# Mutations in a minibinder against nucleoside-triphosphatase QMD36_02855

The binder covers a surface made largely of loops on nucleoside-triphosphatase QMD36_02855, from a Candidatus Aenigmatarchaeota archaeon. Arginine and lysine are common there, interspersed with glycine and a few hydrophobic residues. All structures and binding effects described here are predictions, not measurements, and may be mistaken.

Target sequence: MNKVIFISGPPRSGKSTVLMKVIDILKKKGLKVGGFITPEIRVRGKRIGFKVVDIHSNAEGILANVDQKTGPRLGKYRVNIPDFERVALGALDFAVNECDICVVDEIGKLEFFSEKFREKIIEILKFQKPVIAVLHRSFVDDFKGYGKIITVDLENRGKLHEKIITLIE

Starting binder, 72 residues: PTPGESERRIKALMERFKVRYAELVAAGATENEAKDVFDYMIMDGDFTDEEMDALYAAGDEFFAEQRRKAQQ

Modelled complex:
Amino acid sequence: MNKVIFISGPPRSGKSTVLMKVIDILKKKGLKVGGFITPEIRVRGKRIGFKVVDIHSNAEGILANVDQKTGPRLGKYRVNIPDFERVALGALDFAVNECDICVVDEIGKLEFFSEKFREKIIEILKFQKPVIAVLHRSFVDDFKGYGKIITVDLENRGKLHEKIITLIE
Amino acid sequence: PTPGESERRIKALMERFKVRYAELVAAGATENEAKDVFDYMIMDGDFTDEEMDALYAAGDEFFAEQRRKAQQ
Repeated sequence: MNKVIFISGPPRSGKSTVLMKVIDILKKKGLKVGGFITPEIRVRGKRIGFKVVDIHSNAEGILANVDQKTGPRLGKYRVNIPDFERVALGALDFAVNECDICVVDEIGKLEFFSEKFREKIIEILKFQKPVIAVLHRSFVDDFKGYGKIITVDLENRGKLHEKIITLIE
Repeated sequence: PTPGESERRIKALMERFKVRYAELVAAGATENEAKDVFDYMIMDGDFTDEEMDALYAAGDEFFAEQRRKAQQ
């Protein structure tokens, strides 16, 4: 029985799409799914940042944005730690206390500027809460002890959600 | 890092991106999709703020050159 599954792979390999397909299937099976996702923010096709969305409440916040005036920098973005923490930690608390499974997109470099998020996700993983998370490839070695790593590539990305569902059943 | 080390790191990333860009164009990627890949490559490295500024400036020059070539 696999309680923790990490979806990893290079950027734009389809990791988020695989996660969203898994979420849809789990909900159709009657499971309560909690956690958060981090959609891109685009203006006329140009990515200007990322938001964070609680998948249960639909609460939204800013993870990172080119227009963010304060906070740590990565790439062309600055991270809005308070707004990310408000949404992400609330989503994780609800997932742990009220849901059958916790999903996270992404355990990644932007999100890890939040020490509170880093501590919370590790706590959840240690207590064997069922989790499916997109995991930035730079963190695979740090996290592989908590669960199974599944790597997305062009050949498997269309079917990988089915494999993941089988592993958590 | 020293100025020489930063120059080498910037050049190395730009060379890797140019190879990746050729693959993206062959696969039909838009300029914005290529820029997204460039952003990810920068974010994945351990670059200083100055190195990131230099990389985005070099990227701007690269994409402008690609646009000029496409207008021929």

In the starting model, binder helix 2 runs past target R12, R42 and R47 toward K109, H136 and R137. Helix 3 lies against the target loop from R73 to K76. Each trial mutates the best design so far, called the incumbent.

## Trial 1: E33A/D53K

With E33A/D53K, computed binding goes down sharply. In the incumbent, E33 on helix 2 forms a salt bridge with target R12, and D53 on helix 3 forms one with target R73. Alanine removes the first charge and lysine reverses the second. Either could be costly, but the variant cannot be placed reliably on the target.

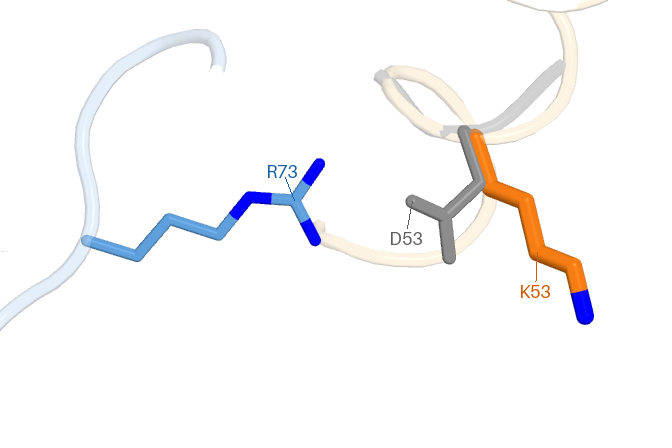
D53K beside target R73, overlaid on the earlier pose, with the old side chain gray, the new one orange and the target blue. In every panel, a dashed line is a polar contact in that particular model; some don't hold up in repeat predictions, and the text doesn't count them.

## Trial 2: M52Y

M52Y sends computed binding up and becomes the incumbent. The helix 3 methionine rests against target R73 and G75. Tyrosine keeps both contacts, reaches L74 and hydrogen bonds to the G75 backbone, which has no side chain to shield it. This fuller fit probably outweighs the loss of a backbone hydrogen bond between binder D36 and target R47.

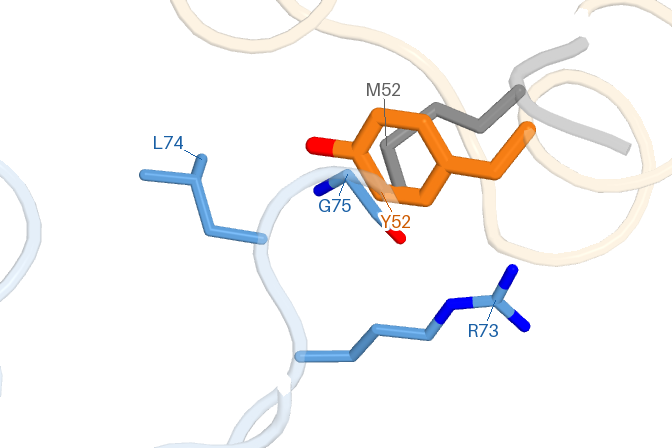
M52Y with target R73, L74 and G75.

## Trial 3: Y52D

Computed binding goes far down with Y52D. The tyrosine lies along target R73, L74 and G75, whereas the aspartate variant has no dependable pose. An acid might seem suited to a site beside arginine, but this short side chain probably cannot replace the ring's packing.

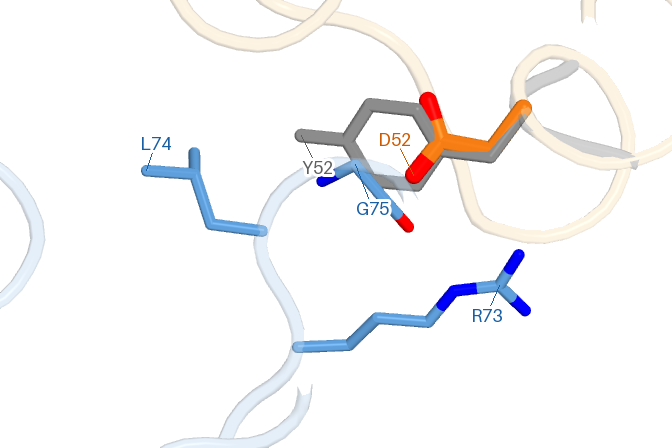
Y52D overlaid on the earlier pose, with target R73, L74 and G75.

## Trial 4: Y52Q/Y56R

Y52Q/Y56R takes computed binding steeply down. Both new side chains hydrogen bond to the target G75 backbone, but the two tyrosines' packing along R73 to K76 disappears. Binder R56 also brings positive charge close to target R73. Gains elsewhere, including a salt bridge from binder D46 to target K109, evidently do not compensate.

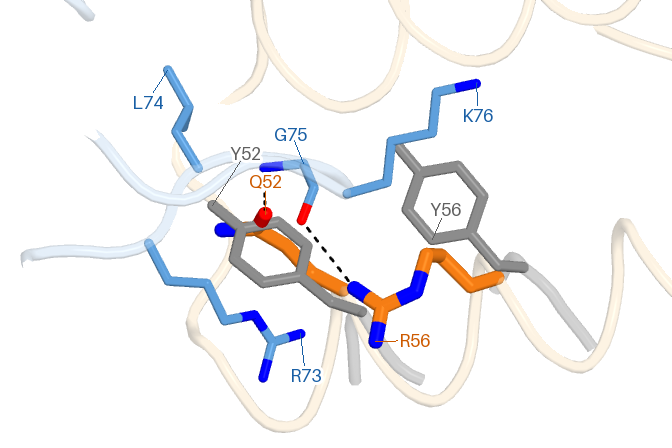
Y52Q/Y56R with target R73, L74, G75 and K76.

## Trial 5: Y52E

For Y52E, computed binding goes down by a wide margin. The binder adopts a different pose, in which residue 52 leaves target R73, L74 and G75 and pairs with R12 and R47. As with aspartate, the likely lesson is that charge cannot substitute for a broad, largely nonpolar side chain here.

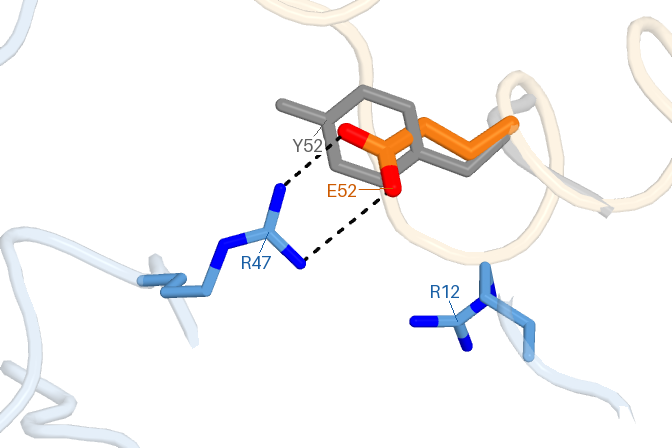
Y52E with target R12 and R47, the old binder overlaid on the new pose.

## Trial 6: N32T/M43I

Computed binding goes down heavily with N32T/M43I. On helix 2, N32 hydrogen bonds to the target G45 backbone, while threonine only grazes R42 and G45. I43 keeps methionine's contacts with target L74 and K109 but loses Y77, and binder D39 loses its salt bridge to target K76. Both replacements branch near the backbone and may lack the needed reach, though their effects cannot be separated.

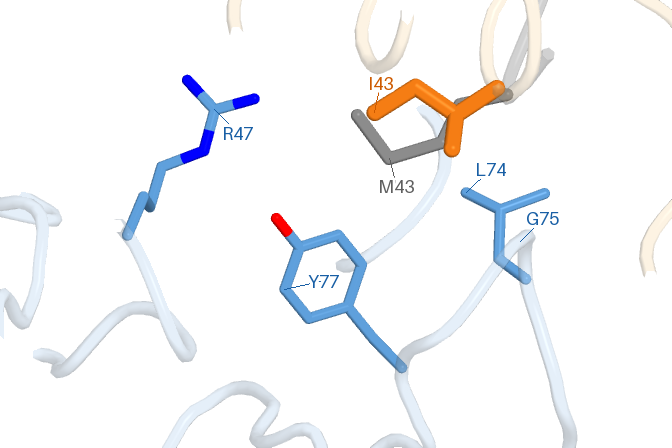
M43I with target R47, L74, G75 and Y77.

## Trial 7: D36G

D36G brings computed binding down. Despite lying near the like charge of target E40, the aspartate forms a salt bridge with R42 and rests against R47. The glycine variant sits differently, with residue 36 just brushing target H136, R137 and S138. Removing the side chain probably frees an anchor, and glycine may also loosen helix 2.

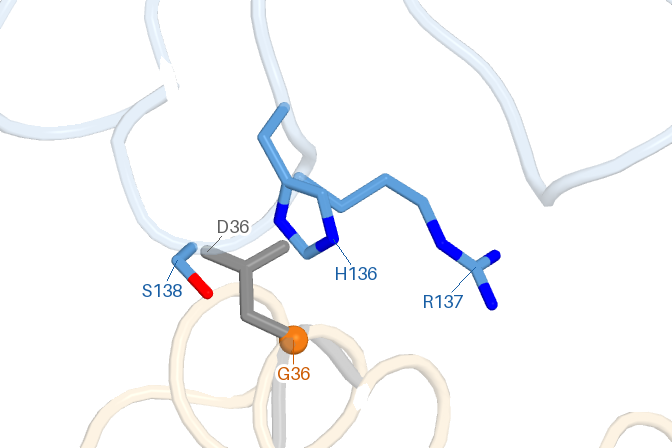
D36G with target H136, R137 and S138, the old binder overlaid on the new pose.

## Trial 8: Y40D/D49E

With Y40D/D49E, computed binding goes up, and both mutations join M52Y in the incumbent. On helix 2, D40 retains tyrosine's contact with target P11 and R12 and replaces its hydrogen bond to R47 with a salt bridge. On helix 3, D49 scarcely reaches target R73 and R78, whereas the longer glutamate lies against R73 and pairs with R78.

Elsewhere, binder G45 and D46 engage target K109, and binder D36 regains its backbone hydrogen bond to target R47. Better charge pairing is a plausible explanation, but neither mutation can take the credit alone.

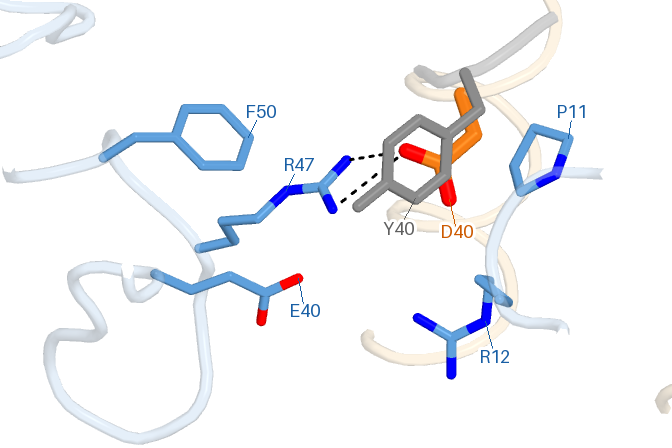
Binder Y40D with target P11, R12, E40, R47 and F50.

## Trial 9: K69R

K69R leaves computed binding essentially unchanged and is not kept. Neither side chain makes lasting contact with the target from this far end of helix 3, and the charge is the same.

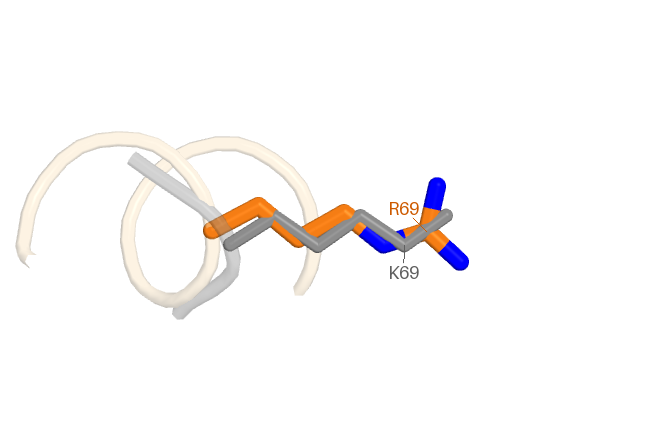
K69R, with no target residue near enough to draw.

## Trial 10: D40V/D53N

D40V/D53N drives computed binding far down. The two neutral replacements give up salt bridges to target R47 and R73. The pose shifts, leaving V40 against target L74 and N53 at the edge of P10. Binder D44 also loses its bridge to target R137, and binder G45 and D46 lose their bonds to K109. One or both of the replaced acids may therefore keep the wider interface aligned.

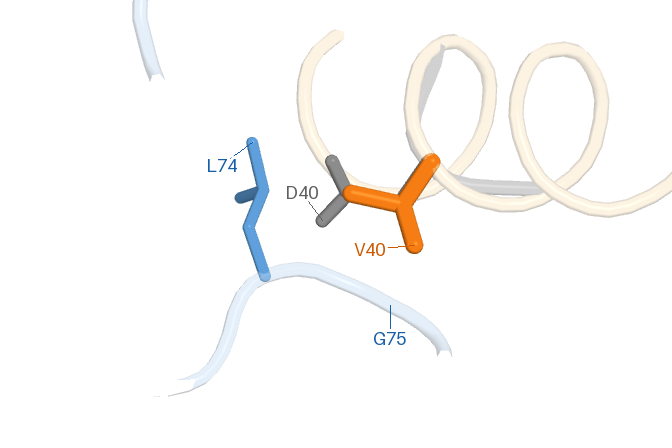
D40V with target L74 and G75, the old binder overlaid on the new pose.

## Trial 11: D40R

Computed binding goes down sharply with D40R. The aspartate sits against target P11 and R12 and pairs with R47. The variant yields no trustworthy pose, but repulsion is a likely cause, since the new arginine would face two target arginines. Neutral tyrosine is tolerated here in the starting design.

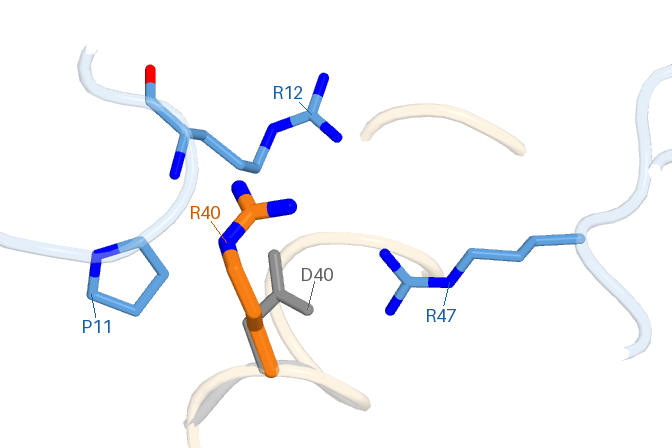
D40R overlaid on the earlier pose, with target P11, R12 and R47.

## Trial 12: Y52E/D53E

After Y52E/D53E, computed binding goes a long way down. Both positions leave the target's R73 loop in a different pose, where E52 pairs with target R42 and R47 and E53 lies against R12. Y52E alone is similarly damaging in trial 5, so it may suffice to explain this result.

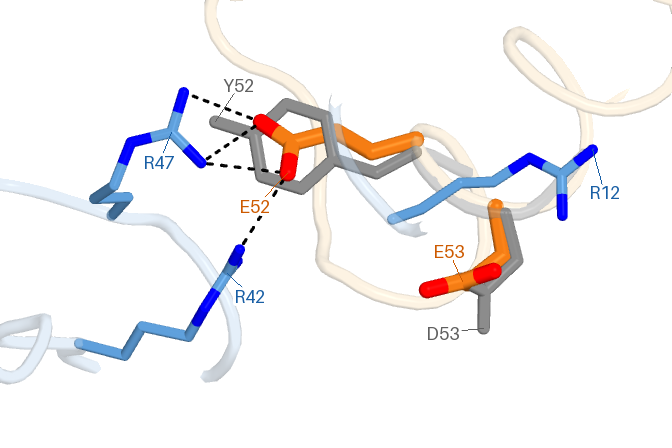
Y52E/D53E with target R12, R42 and R47, the old binder overlaid on the new pose.

## Trial 13: M43Y

M43Y moves computed binding down. Methionine fits against target L74 and Y77. Tyrosine keeps L74, spreads over K109, L110 and H136, and adds a hydrogen bond to the K109 backbone, but leaves Y77. Hydrogen bonds from binder D39 to target Y77 and from binder Y56 to target K76 also disappear. The larger ring may gain its contacts at the expense of the neighboring fit.

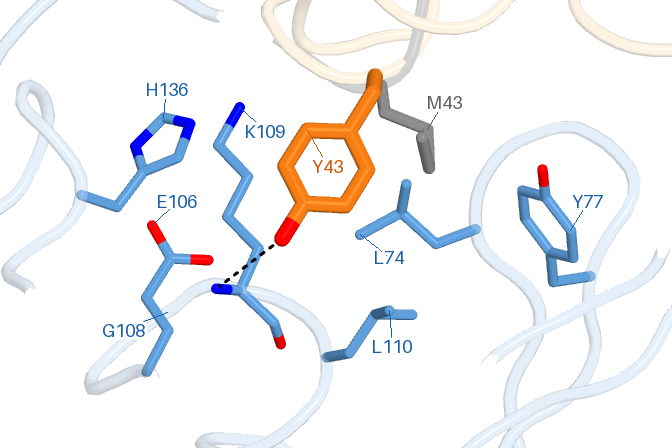
M43Y with target residues including L74, Y77, K109, L110 and H136.

## Trial 14: D53I/Y56H

Computed binding goes steeply down with D53I/Y56H. Isoleucine loses the salt bridge to target R73 and finds no stable partner. Histidine still touches target K76 but lacks tyrosine's contact with G75 and hydrogen bond to the K76 backbone. Binder D39 also loses its bond to target Y77. A new bridge from binder E49 to target R73 apparently cannot offset these losses.

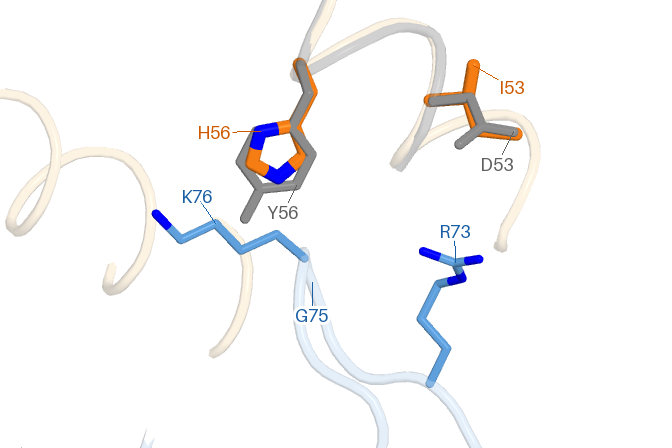
D53I/Y56H with target R73, G75 and K76.

## Trial 15: E49K/Y56F

With E49K/Y56F, computed binding goes down. Lysine gives up the salt bridge to target R78 and places positive charge near R73. Phenylalanine preserves packing against target G75 and K76 but has no hydroxyl to bond to the K76 backbone. Binder D39 again loses its bond to target Y77. Repulsion, the missing hydrogen bonds or both could be responsible.

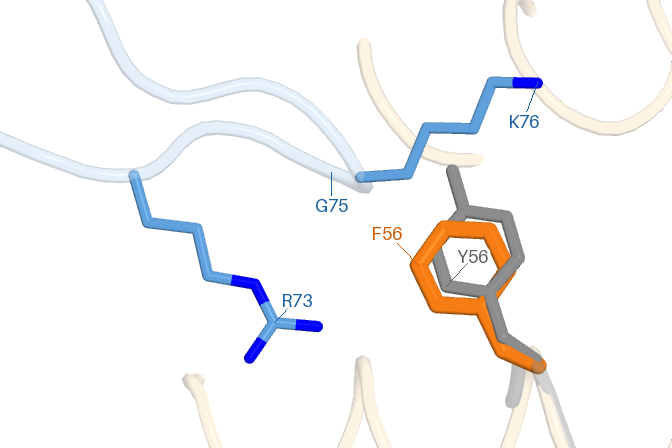
Y56F with target R73, G75 and K76.

## Trial 16: D39N

D39N sends computed binding down. On helix 2, asparagine still rests against target K76 but loses aspartate's salt bridge to it and the hydrogen bond to Y77. Binder M43 gains contact with target L110. Because aspartate and asparagine are nearly the same size, the result points to the carboxylate itself.

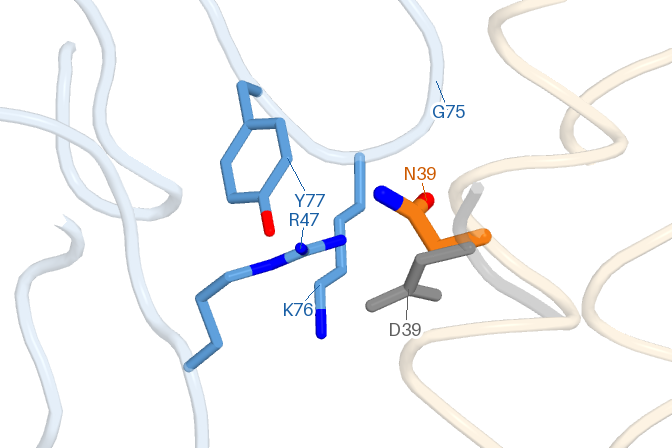
D39N with target R47, G75, K76 and Y77.

## The final design and what the target favors

The best design is M52Y/Y40D/D49E, from trial 8. Its computed binding is far above that of the start, and its interface is predicted with confidence.

Final sequence: PTPGESERRIKALMERFKVRYAELVAAGATENEAKDVFDDMIMDGDFTEEEYDALYAAGDEFFAEQRRKAQQ

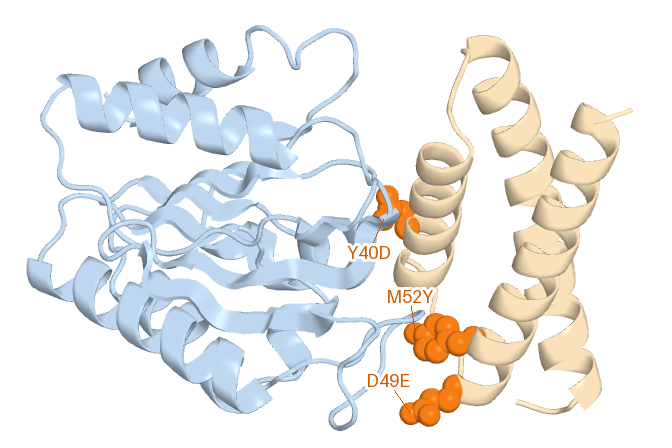
The final complex, with the target pale blue, the binder pale orange and the side chains changed by M52Y/Y40D/D49E as orange spheres.

The predictions favor acids placed to meet the target's basic side chains. On binder helix 2 and the following loop, D36 pairs with target R12 and R42, D39 with K76, D40 with R47, D44 with R137 and D46 with K109. On helix 3, E49 pairs with target R78 and D53 with R73. Single mutations support the acids at 36 and 39 and argue against positive charge at 40. Positions 49 and 53 change only in pairs, and 44 and 46 are untested.

The target loop from R73 to Y77 also calls for packing. The models favor tyrosine at binder position 52 and, on evidence from paired mutations, at 56, each laying a ring on the loop and hydrogen bonding to its backbone. At binder position 43, flexible methionine fares better than tyrosine. The predictions argue against acids at 52, positive charges facing target arginines, and extra bulk that disturbs neighboring hydrogen bonds.